Designing a nanobody against molybdopterin molybdenumtransferase

The target is molybdopterin molybdenumtransferase from Flavonifractor sp. An306, possibly a single domain of it: MLLAARLAELGFETETAHQGDNPAAVAEAMRELLNICDVLLTTGGVSVGDKDIFHQALPLLGAERIFWRVNLKPGTPAMYSLYKGKPILSLSGNPFAAFTTFELLARPLLAALSGEEGPRWGEGVLDTPFPKASPRRRFIRGRYENGHITLPEGHASGMLASLVGCNCLAELPAGSPPAETGTRVRILLLE

The starting nanobody, numbered sequentially along its chain: QVQLQESGGGLVQAGSSLRLACAATGSISSVDAVGWYRQAPGKQRGMVAIIDNGGSAEYADSVKGRFTISRDNAKNTVYLQMNSLKPEDTATYYCHAHNDPPNGILVVRPAYWGQGTQVTVSS

The two are predicted to dock like this:
């Protein structure tokens, strides 16, 4: 729901195929789709490893895995593969994780393929503290207005429950302490 | 594949209400969600509201508290009730069906949008 709506806002529609648990059948379906398109997105089936459907199907397809897992919170299990030069970007089944990695990974890919400008980055000053340390690079939803960023009230996990009201993803670099009001951060604009 | 047709637009004064309808030629229960989108000239298309098969709805911040999305499965129709209309709500409104399975393969293509229904709010 969230991802499909975001794609629609960006001028894309999706055609979905729900596949069963047979890796060979999934690989063949992907092969057929890749004959008629230049890029695939997949959702779910990448979080745990060798039991996940796309971890099993992509080798059977003959895709080259470029990476699995990114050093990001959320969205760690994202996977990127190539089949005959065509990208396959595999996102978490968790809605907020999928949204975050879509904006960071899929949106720039789609912009490059269409010859359009990628998403825009900016900077802003936090008006809301973020009370957790970030050992890994972290993206959190925020509202950017006139150089200032407001985070959802008091709930880091509350961003998983609310997917509206925000227009940016704020970056907390790896190794960041809890962020205080006044901290300057980079933002990815969700326009 | 479900085909959708928008209706219910018009010219109204600020503060008025309108009710848009998104009628389907197939069963709207066969898709995961139906959303309303709007686009004013020279602006990007934006999500206004979306409702899933379970009746859970989400709204853009600019319309929360003023707009309500609902579905009537017996009539194969999704409605957008728009209250307290403002001139900035002026746009062409479109509805769009979505499928978003938790595990799936997504072929991403440029979207085709129909004619939509025009809403014009005069001050």
């Amino acid at each position: 729901m969230l991802l499909a709506a975001r794609l629609a806002e960006l001028g894309f529609e999706t055609e979905t195929a729900h596949q069963g648990d047979n890796p060979a059948a999934v690989a063949e379906a992907m092969r057929e789709l890749l004959n008629i398109c230049d890029v695939l997105l997949t959702t779910g089936g990448v979080s745990v490893g060798d039991k996940d459907i796309f971890h099993q199907a992509l080798p059977l397809l003959g895709a080259e895995r470029i990476f699995w897992r990114v050093n990001l919170k959320p969205g760690t299990p994202a996977m990127y593969s190539l089949y005959k030069g065509k990208p396959i970007l595999s996102l978490s089944g968790n809605p907020f994780a999928a949204f975050t990695t879509f904006e960071l990974l899929a949106r720039p890919l789609l912009a490059a393929l269409s010859g359009e400008e990628g998403p825009r980055w900016g900077e802003g000053v936090l008006d809301t503290p973020f009370p957790k340390a970030s050992p890994r690079r972290r993206f959190i939803r925020g509202r950017y207005e006139n150089g200032h960023i407001t985070l959802p009230e008091g709930h880091a996990s509350g961003m998983l429950a609310s997917l509206v009201g925000c227009n940016c993803l704020a970056e907390l670099p790896a190794g960041s302490p809890p962020a205080e009001t006044g901290t300057r951060v980079r933002i990815l604009l969700l326009e | 594949q479900v085909q959708l047709q928008e209706s219910g637009g018009g010219l109204v004064q600020a503060g008025s209400s309108l009710r848009l309808a998104c009628a389907a030629t197939g069963s709207i229960s066969s898709v995961d969600a139906v959303g309303w989108y709007r686009q004013a000239p020279g602006k990007q298309r934006g999500m206004v509201a979306i409702i899933d098969n379970g009746g859970s709805a989400e709204y853009a911040d600019s319309v929360k508290g003023r707009f309500t999305i609902s579905r009537d499965n017996a009539k194969n129709t999704v409605y957008l009730q728009m209250n307290s209309l403002k001139p900035e709500d002026t746009a062409t409104y479109y509805c769009h069906a979505h499928n978003d399975p938790p595990n799936g393969i997504l072929v991403v293509r440029p979207a085709y949008w129909g004619q939509g229904t025009q809403v014009t709010v005069s001050s």

All structures and binding effects here are computed predictions, not laboratory measurements.

1. What happens with glycine in place of Leu106 and leucine in place of Val107, both in the nanobody's CDR3? The design is a far poorer predicted binder, so the start remains the incumbent. The original residues form backbone hydrogen bonds with the target's Leu41 and Glu15, as an extra β-strand would. No reliable complex emerges for the mutant. Glycine may loosen this strand, or leucine may crowd valine's site beside the target's Leu33, Cys37 and Leu40.

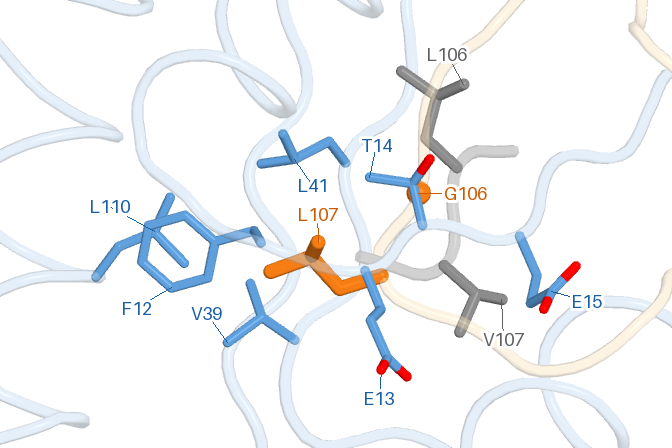
Leucine at 107 and glycine at 106 near the target's Thr14, Glu15 and Leu41, with old side chains gray, new ones orange and target residues blue. Dashes in these pictures mark polar contacts in a single prediction; the text goes by what most predictions agree on, which may be fewer bonds.

2. How about histidine in place of Asn103 and leucine in place of Ala111, also in CDR3? This is a predicted gain, and it becomes the incumbent. Leu111 keeps alanine's backbone bond to the target's Gly11 and its contacts with Phe12 and Glu13, while also reaching Ala8. His103 gives up a hydrogen bond to the target's Gly45 and only grazes the surface. Leucine's added nonpolar contact seems the likelier benefit, though the mutations are not tested separately.

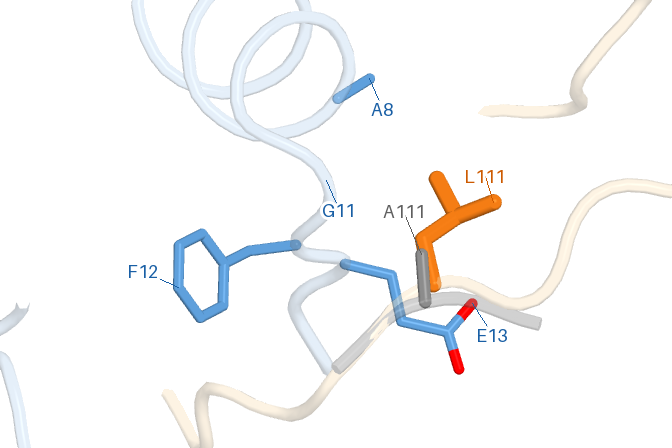
Leucine in place of Ala111, with the target's Ala8, Gly11, Phe12 and Glu13.

3. Can the nanobody take serine in place of Ile50 in CDR2 and histidine in place of Ile105 in CDR3? The pair scores far below the incumbent and is dropped. Ile50 rests against the target's Met1, and Ile105 sits among its Ala17, Met30, Leu40 and Phe54. The mutant cannot be placed with confidence, plausibly because these greasy surfaces suit polar side chains badly.

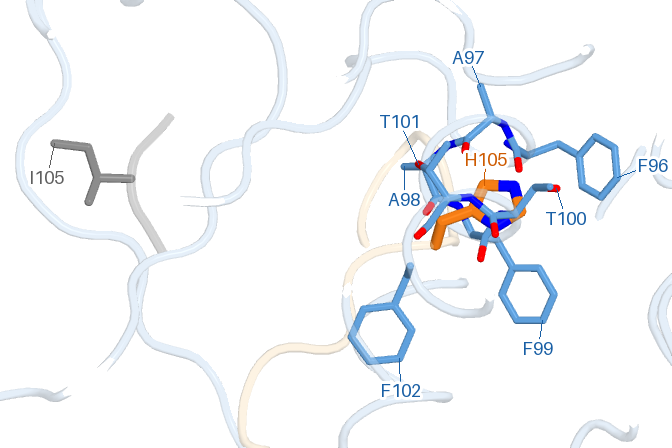
Histidine in place of Ile105, overlaid on the earlier design's pose, with target residues Phe96 through Phe102.

4. What of leucine in place of Tyr59, isoleucine in place of Leu106 and asparagine in place of Leu111? The result is a large predicted loss, and the incumbent stays. Tyr59, in CDR2, has no lasting contact, but Leu106 lies against the target's Thr16 and Leu41, and Leu111 covers its Ala8 and Phe12. With no dependable model of the mutant complex, a misfit of isoleucine's branch or the loss of nonpolar cover at 111 can only be a guess.

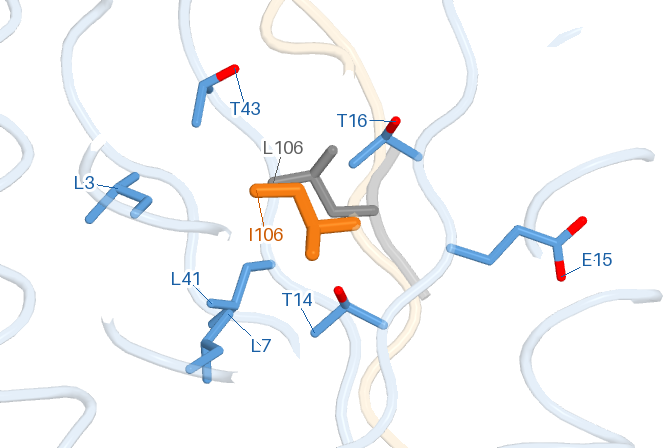
Isoleucine in place of Leu106, near the target's Thr14, Thr16, Leu41 and Thr43.

5. How does CDR3 fare with leucine in place of Asn99, valine in place of Ile105 and glutamate in place of Leu111? It makes a much poorer predicted binder, which is set aside. Asn99 has no stable contact to lose, and the mutant's binding position is uncertain. Valine may underfill the space by the target's Leu40 and Phe54, while glutamate would bring a negative charge close to the target's Glu13.

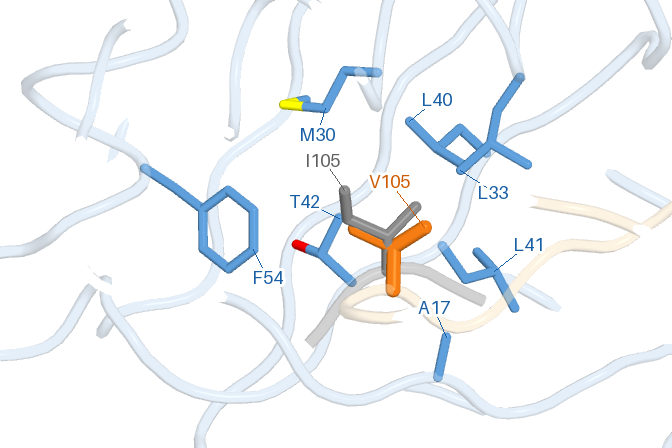
Valine in place of Ile105, among the target's Met30, Leu33, Leu40 and Phe54.

6. What comes of asparagine in place of His103, histidine in place of Leu106 and arginine in place of Pro110? The design scores above the incumbent and replaces it. His106 keeps the backbone bond to the target's Leu41 and adds hydrogen bonds to Thr16 and Thr43, whose hydroxyl groups leucine cannot satisfy. Where proline only brushes the target, Arg110 lies against Phe12 and Ser114 and bonds through its backbone to Asp38. The restored Asn103 meets the target's Thr43 and Gly44. Any of these could contribute.

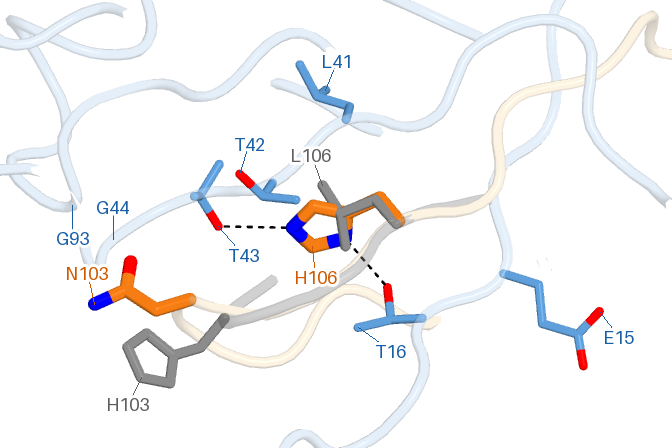
Histidine at 106 and asparagine at 103, with the target's Thr16, Leu41, Thr43 and Gly44.

7. What about methionine in place of His96, isoleucine in place of Asp100 and histidine in place of Arg110, all in CDR3? The predicted loss is large, so none is kept. Met96 loses histidine's faint contacts. Ile100 touches the target's Leu3, Ala4 and Thr14 but cannot make aspartate's hydrogen bond to the Ala4 backbone. His110 retains the target's Phe12 while losing Ser114 and the bond to Asp38. The new nonpolar contacts apparently do not make up for these losses.

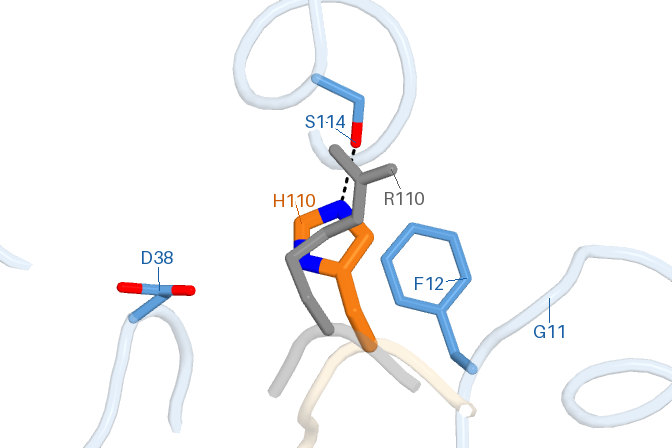
Histidine in place of Arg110, with the target's Gly11, Phe12, Asp38 and Ser114.

8. Does the loop accept proline in place of Asp100 and tyrosine in place of Asn103? This design falls far below the incumbent's score and is discarded. Pro100 contacts the target's Met1 and Ala4 but forfeits the hydrogen bond to Ala4. Tyr103 merely skims the target's Gln19 and Thr43, where asparagine fits closely against Thr43 and Gly44. The nanobody's Arg110 also loses its bond to the target's Asp38, suggesting a shift farther along the loop.

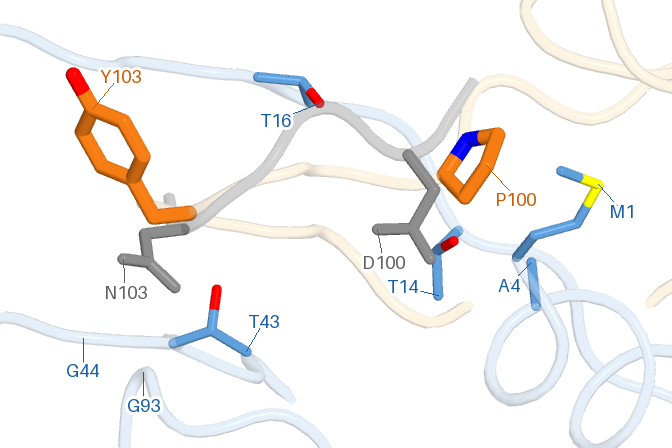
Proline at 100 and tyrosine at 103, with the target's Met1, Ala4, Thr43 and Gly44.

9. What follows from glycine in place of Glu58 in CDR2 and asparagine in place of Pro101 in CDR3? A better predicted binder results and takes over as the incumbent. Gly58 gives up a contact with the target's Leu160. Proline simply leans on the target's Thr16, whereas Asn101 hydrogen-bonds to Thr16 and the Ala4 backbone and touches Leu3. Its amide thus links a target strand and helix, a plausible source of the gain, although glycine may share the credit.

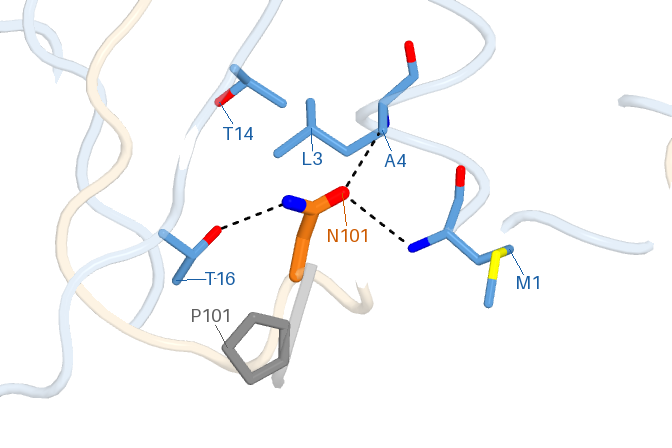
Asparagine in place of Pro101, with the target's Leu3, Ala4 and Thr16.

10. What about leucine in place of His106, with lysine in place of Arg109? That is a predicted loss, and the incumbent stands. Leu106 holds the backbone bond to the target's Leu41 but loses the hydrogen bonds to Thr16 and Thr43. Lys109 preserves most of arginine's contacts, moving the salt bridge from the target's Glu13 to Glu15. The missing histidine is the likelier cause, consistent with design 6.

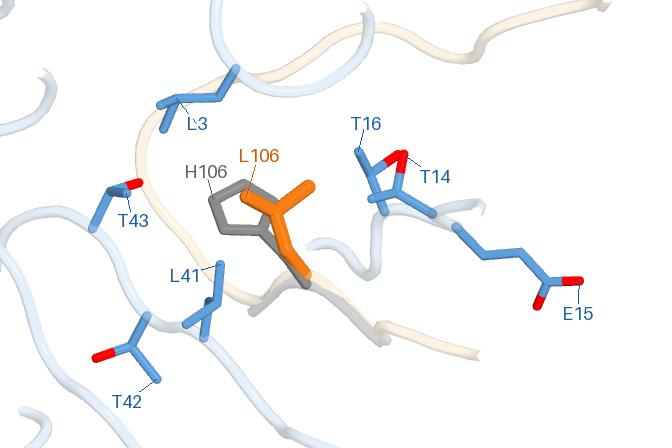
Leucine in place of His106, with the target's Thr16, Leu41, Thr42 and Thr43.

11. How do isoleucine in place of Pro102 and valine in place of Ile105 do? Together they score far lower, and neither is carried forward. Ile102 trades contact with the target's Thr16 for a backbone bond to Thr43, while the nanobody's Asn103 and Gly104 each lose an interaction with that threonine. Val105 still reaches the target's Leu40 and Phe54 and even adds His18 and Met30. The contacts do not readily explain so large a drop.

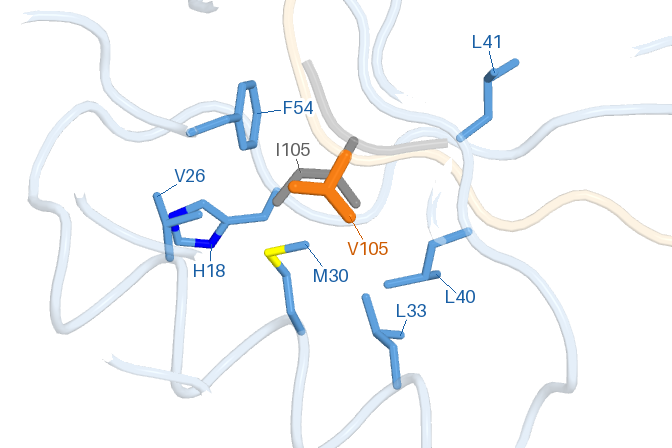
Valine in place of Ile105, with the target's His18, Met30, Leu40 and Phe54.

12. What is the effect of arginine in place of Asn99, asparagine in place of Ile105 and phenylalanine in place of Leu111? The design is a far poorer predicted binder and is rejected. Asn99 only grazes the target's Ala4, but both other residues are well seated in the incumbent. The mutant finds no convincing arrangement. An amide probably suits the target's Leu40 and Phe54 poorly, and a ring may not fit leucine's site.

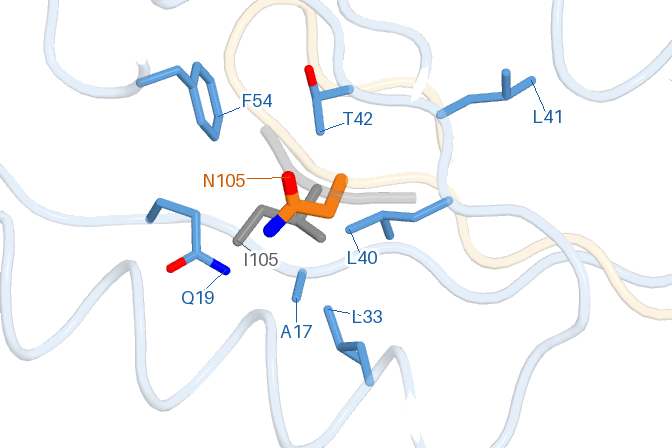
Asparagine in place of Ile105, near the target's Ala17, Leu40 and Phe54.

13. And tyrosine in place of Asn103, with glycine in place of Leu111? A large predicted loss leaves the incumbent unchanged. Tyr103 touches the target's Gly44 but loses asparagine's hydrogen bond to Thr43. Gly111 keeps the backbone bond to the target's Gly11, yet has no side chain to cover Ala8, Phe12 and Glu13. Backbone pairing alone may be too little here, though tyrosine could also be responsible.

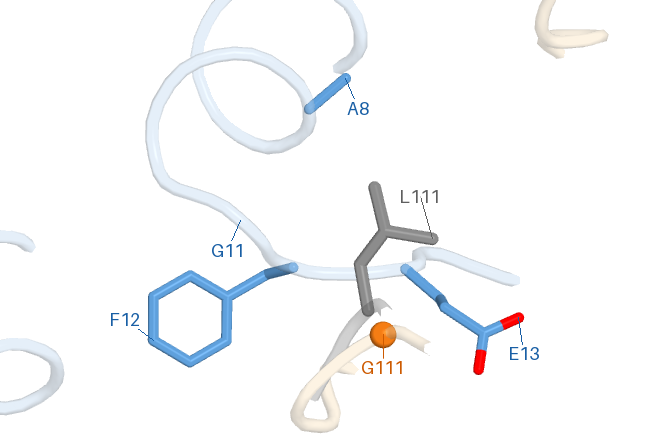
Glycine in place of Leu111, with the target's Ala8, Gly11, Phe12 and Glu13.

14. What happens with asparagine in place of Asp32 in CDR1 and glutamine in place of Val107? The design scores below the incumbent and is not kept. Position 32 loses only a glancing contact with the target's Met1. Gln107 retains the target's Glu15 and Leu33 but loses Thr14, Ile36 and Cys37, and the nanobody's Val108 loses backbone bonds to the target's Asp38 and Val39. A long polar side chain in this nonpolar site seems to disturb the strand pairing.

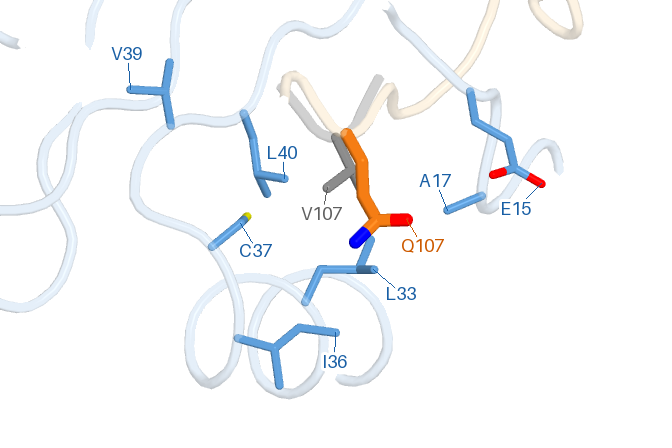
Glutamine in place of Val107, with the target's Glu15, Leu33, Ile36 and Cys37.

15. What if glutamine in place of Val107 comes with tyrosine in place of Leu111? The predicted loss is large, and the incumbent holds. Both original side chains sit against nonpolar parts of the target, and this time no trustworthy complex is modelled. Since glutamine costs less in design 14, tyrosine probably adds to the damage, perhaps through its bulk.

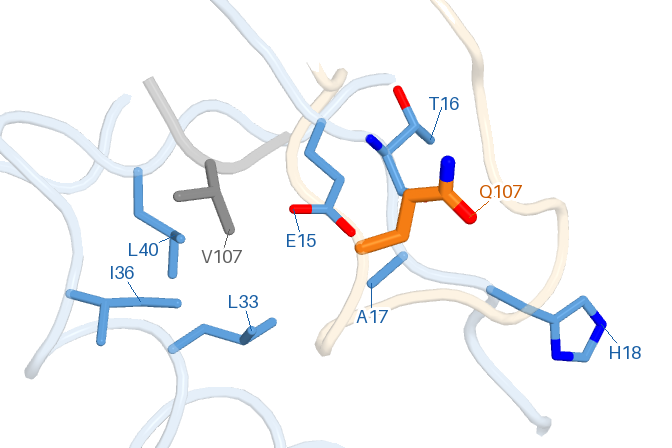
Glutamine in place of Val107, overlaid on the earlier design's pose, with the target's Glu15, Leu33, Ile36 and Leu40.

Design 9 is the best overall and a far better predicted binder than the start, with a confidently modelled interface. It carries Gly58, Asn101, His106, Arg110 and Leu111: QVQLQESGGGLVQAGSSLRLACAATGSISSVDAVGWYRQAPGKQRGMVAIIDNGGSAGYADSVKGRFTISRDNAKNTVYLQMNSLKPEDTATYYCHAHNDNPNGIHVVRRLYWGQGTQVTVSS

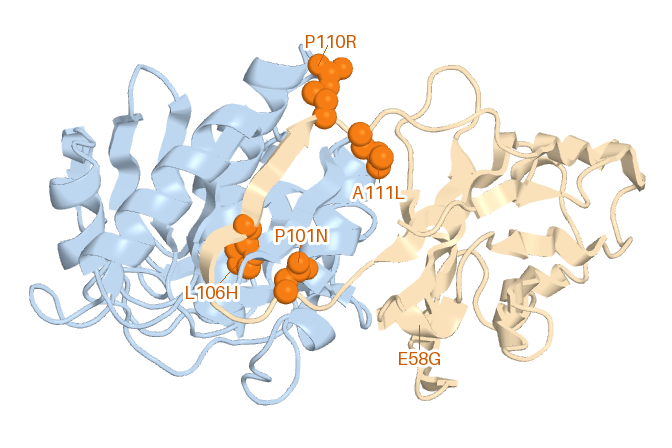
The final complex, with the target pale blue, the nanobody pale orange and side chains that differ from the start as orange spheres.

The predictions favor a CDR3 whose residues 104 to 111 run like a strand between the target's Gly11–Ala17 and Asp38–Thr43 stretches, bonding backbone to backbone. Compact nonpolar side chains anchor it: Ile105 against the target's Leu40 and Phe54, Val107 against Leu33, Ile36 and Cys37, Val108 against Leu7, Phe12, Val39 and Leu41, and Leu111 over Ala8 and Phe12.

Near the target's Thr16 and Thr43, the models prefer hydrogen-bonding side chains, supplied by the nanobody's Asn101, Asn103 and His106. Its Arg109 offers a positive charge to the target's Glu13, and Arg110 reaches Phe12 and Ser114. Outside CDR3, the nanobody's Ala33 and Ile50 meet the target's Met1, its Tyr37, Met47 and Trp113 lie along Ala8 and Glu9, and its Asp61 pairs with Arg143.

The predictions discourage polar residues at nanobody positions 105, 107 and 111, glycine at 106 or 111, aromatic rings at 111 and tyrosine at 103. Even valine at 105, isoleucine at 106 and leucine at 107 appear only in designs that score far lower. Because every design combines mutations, these preferences for individual positions remain inferences.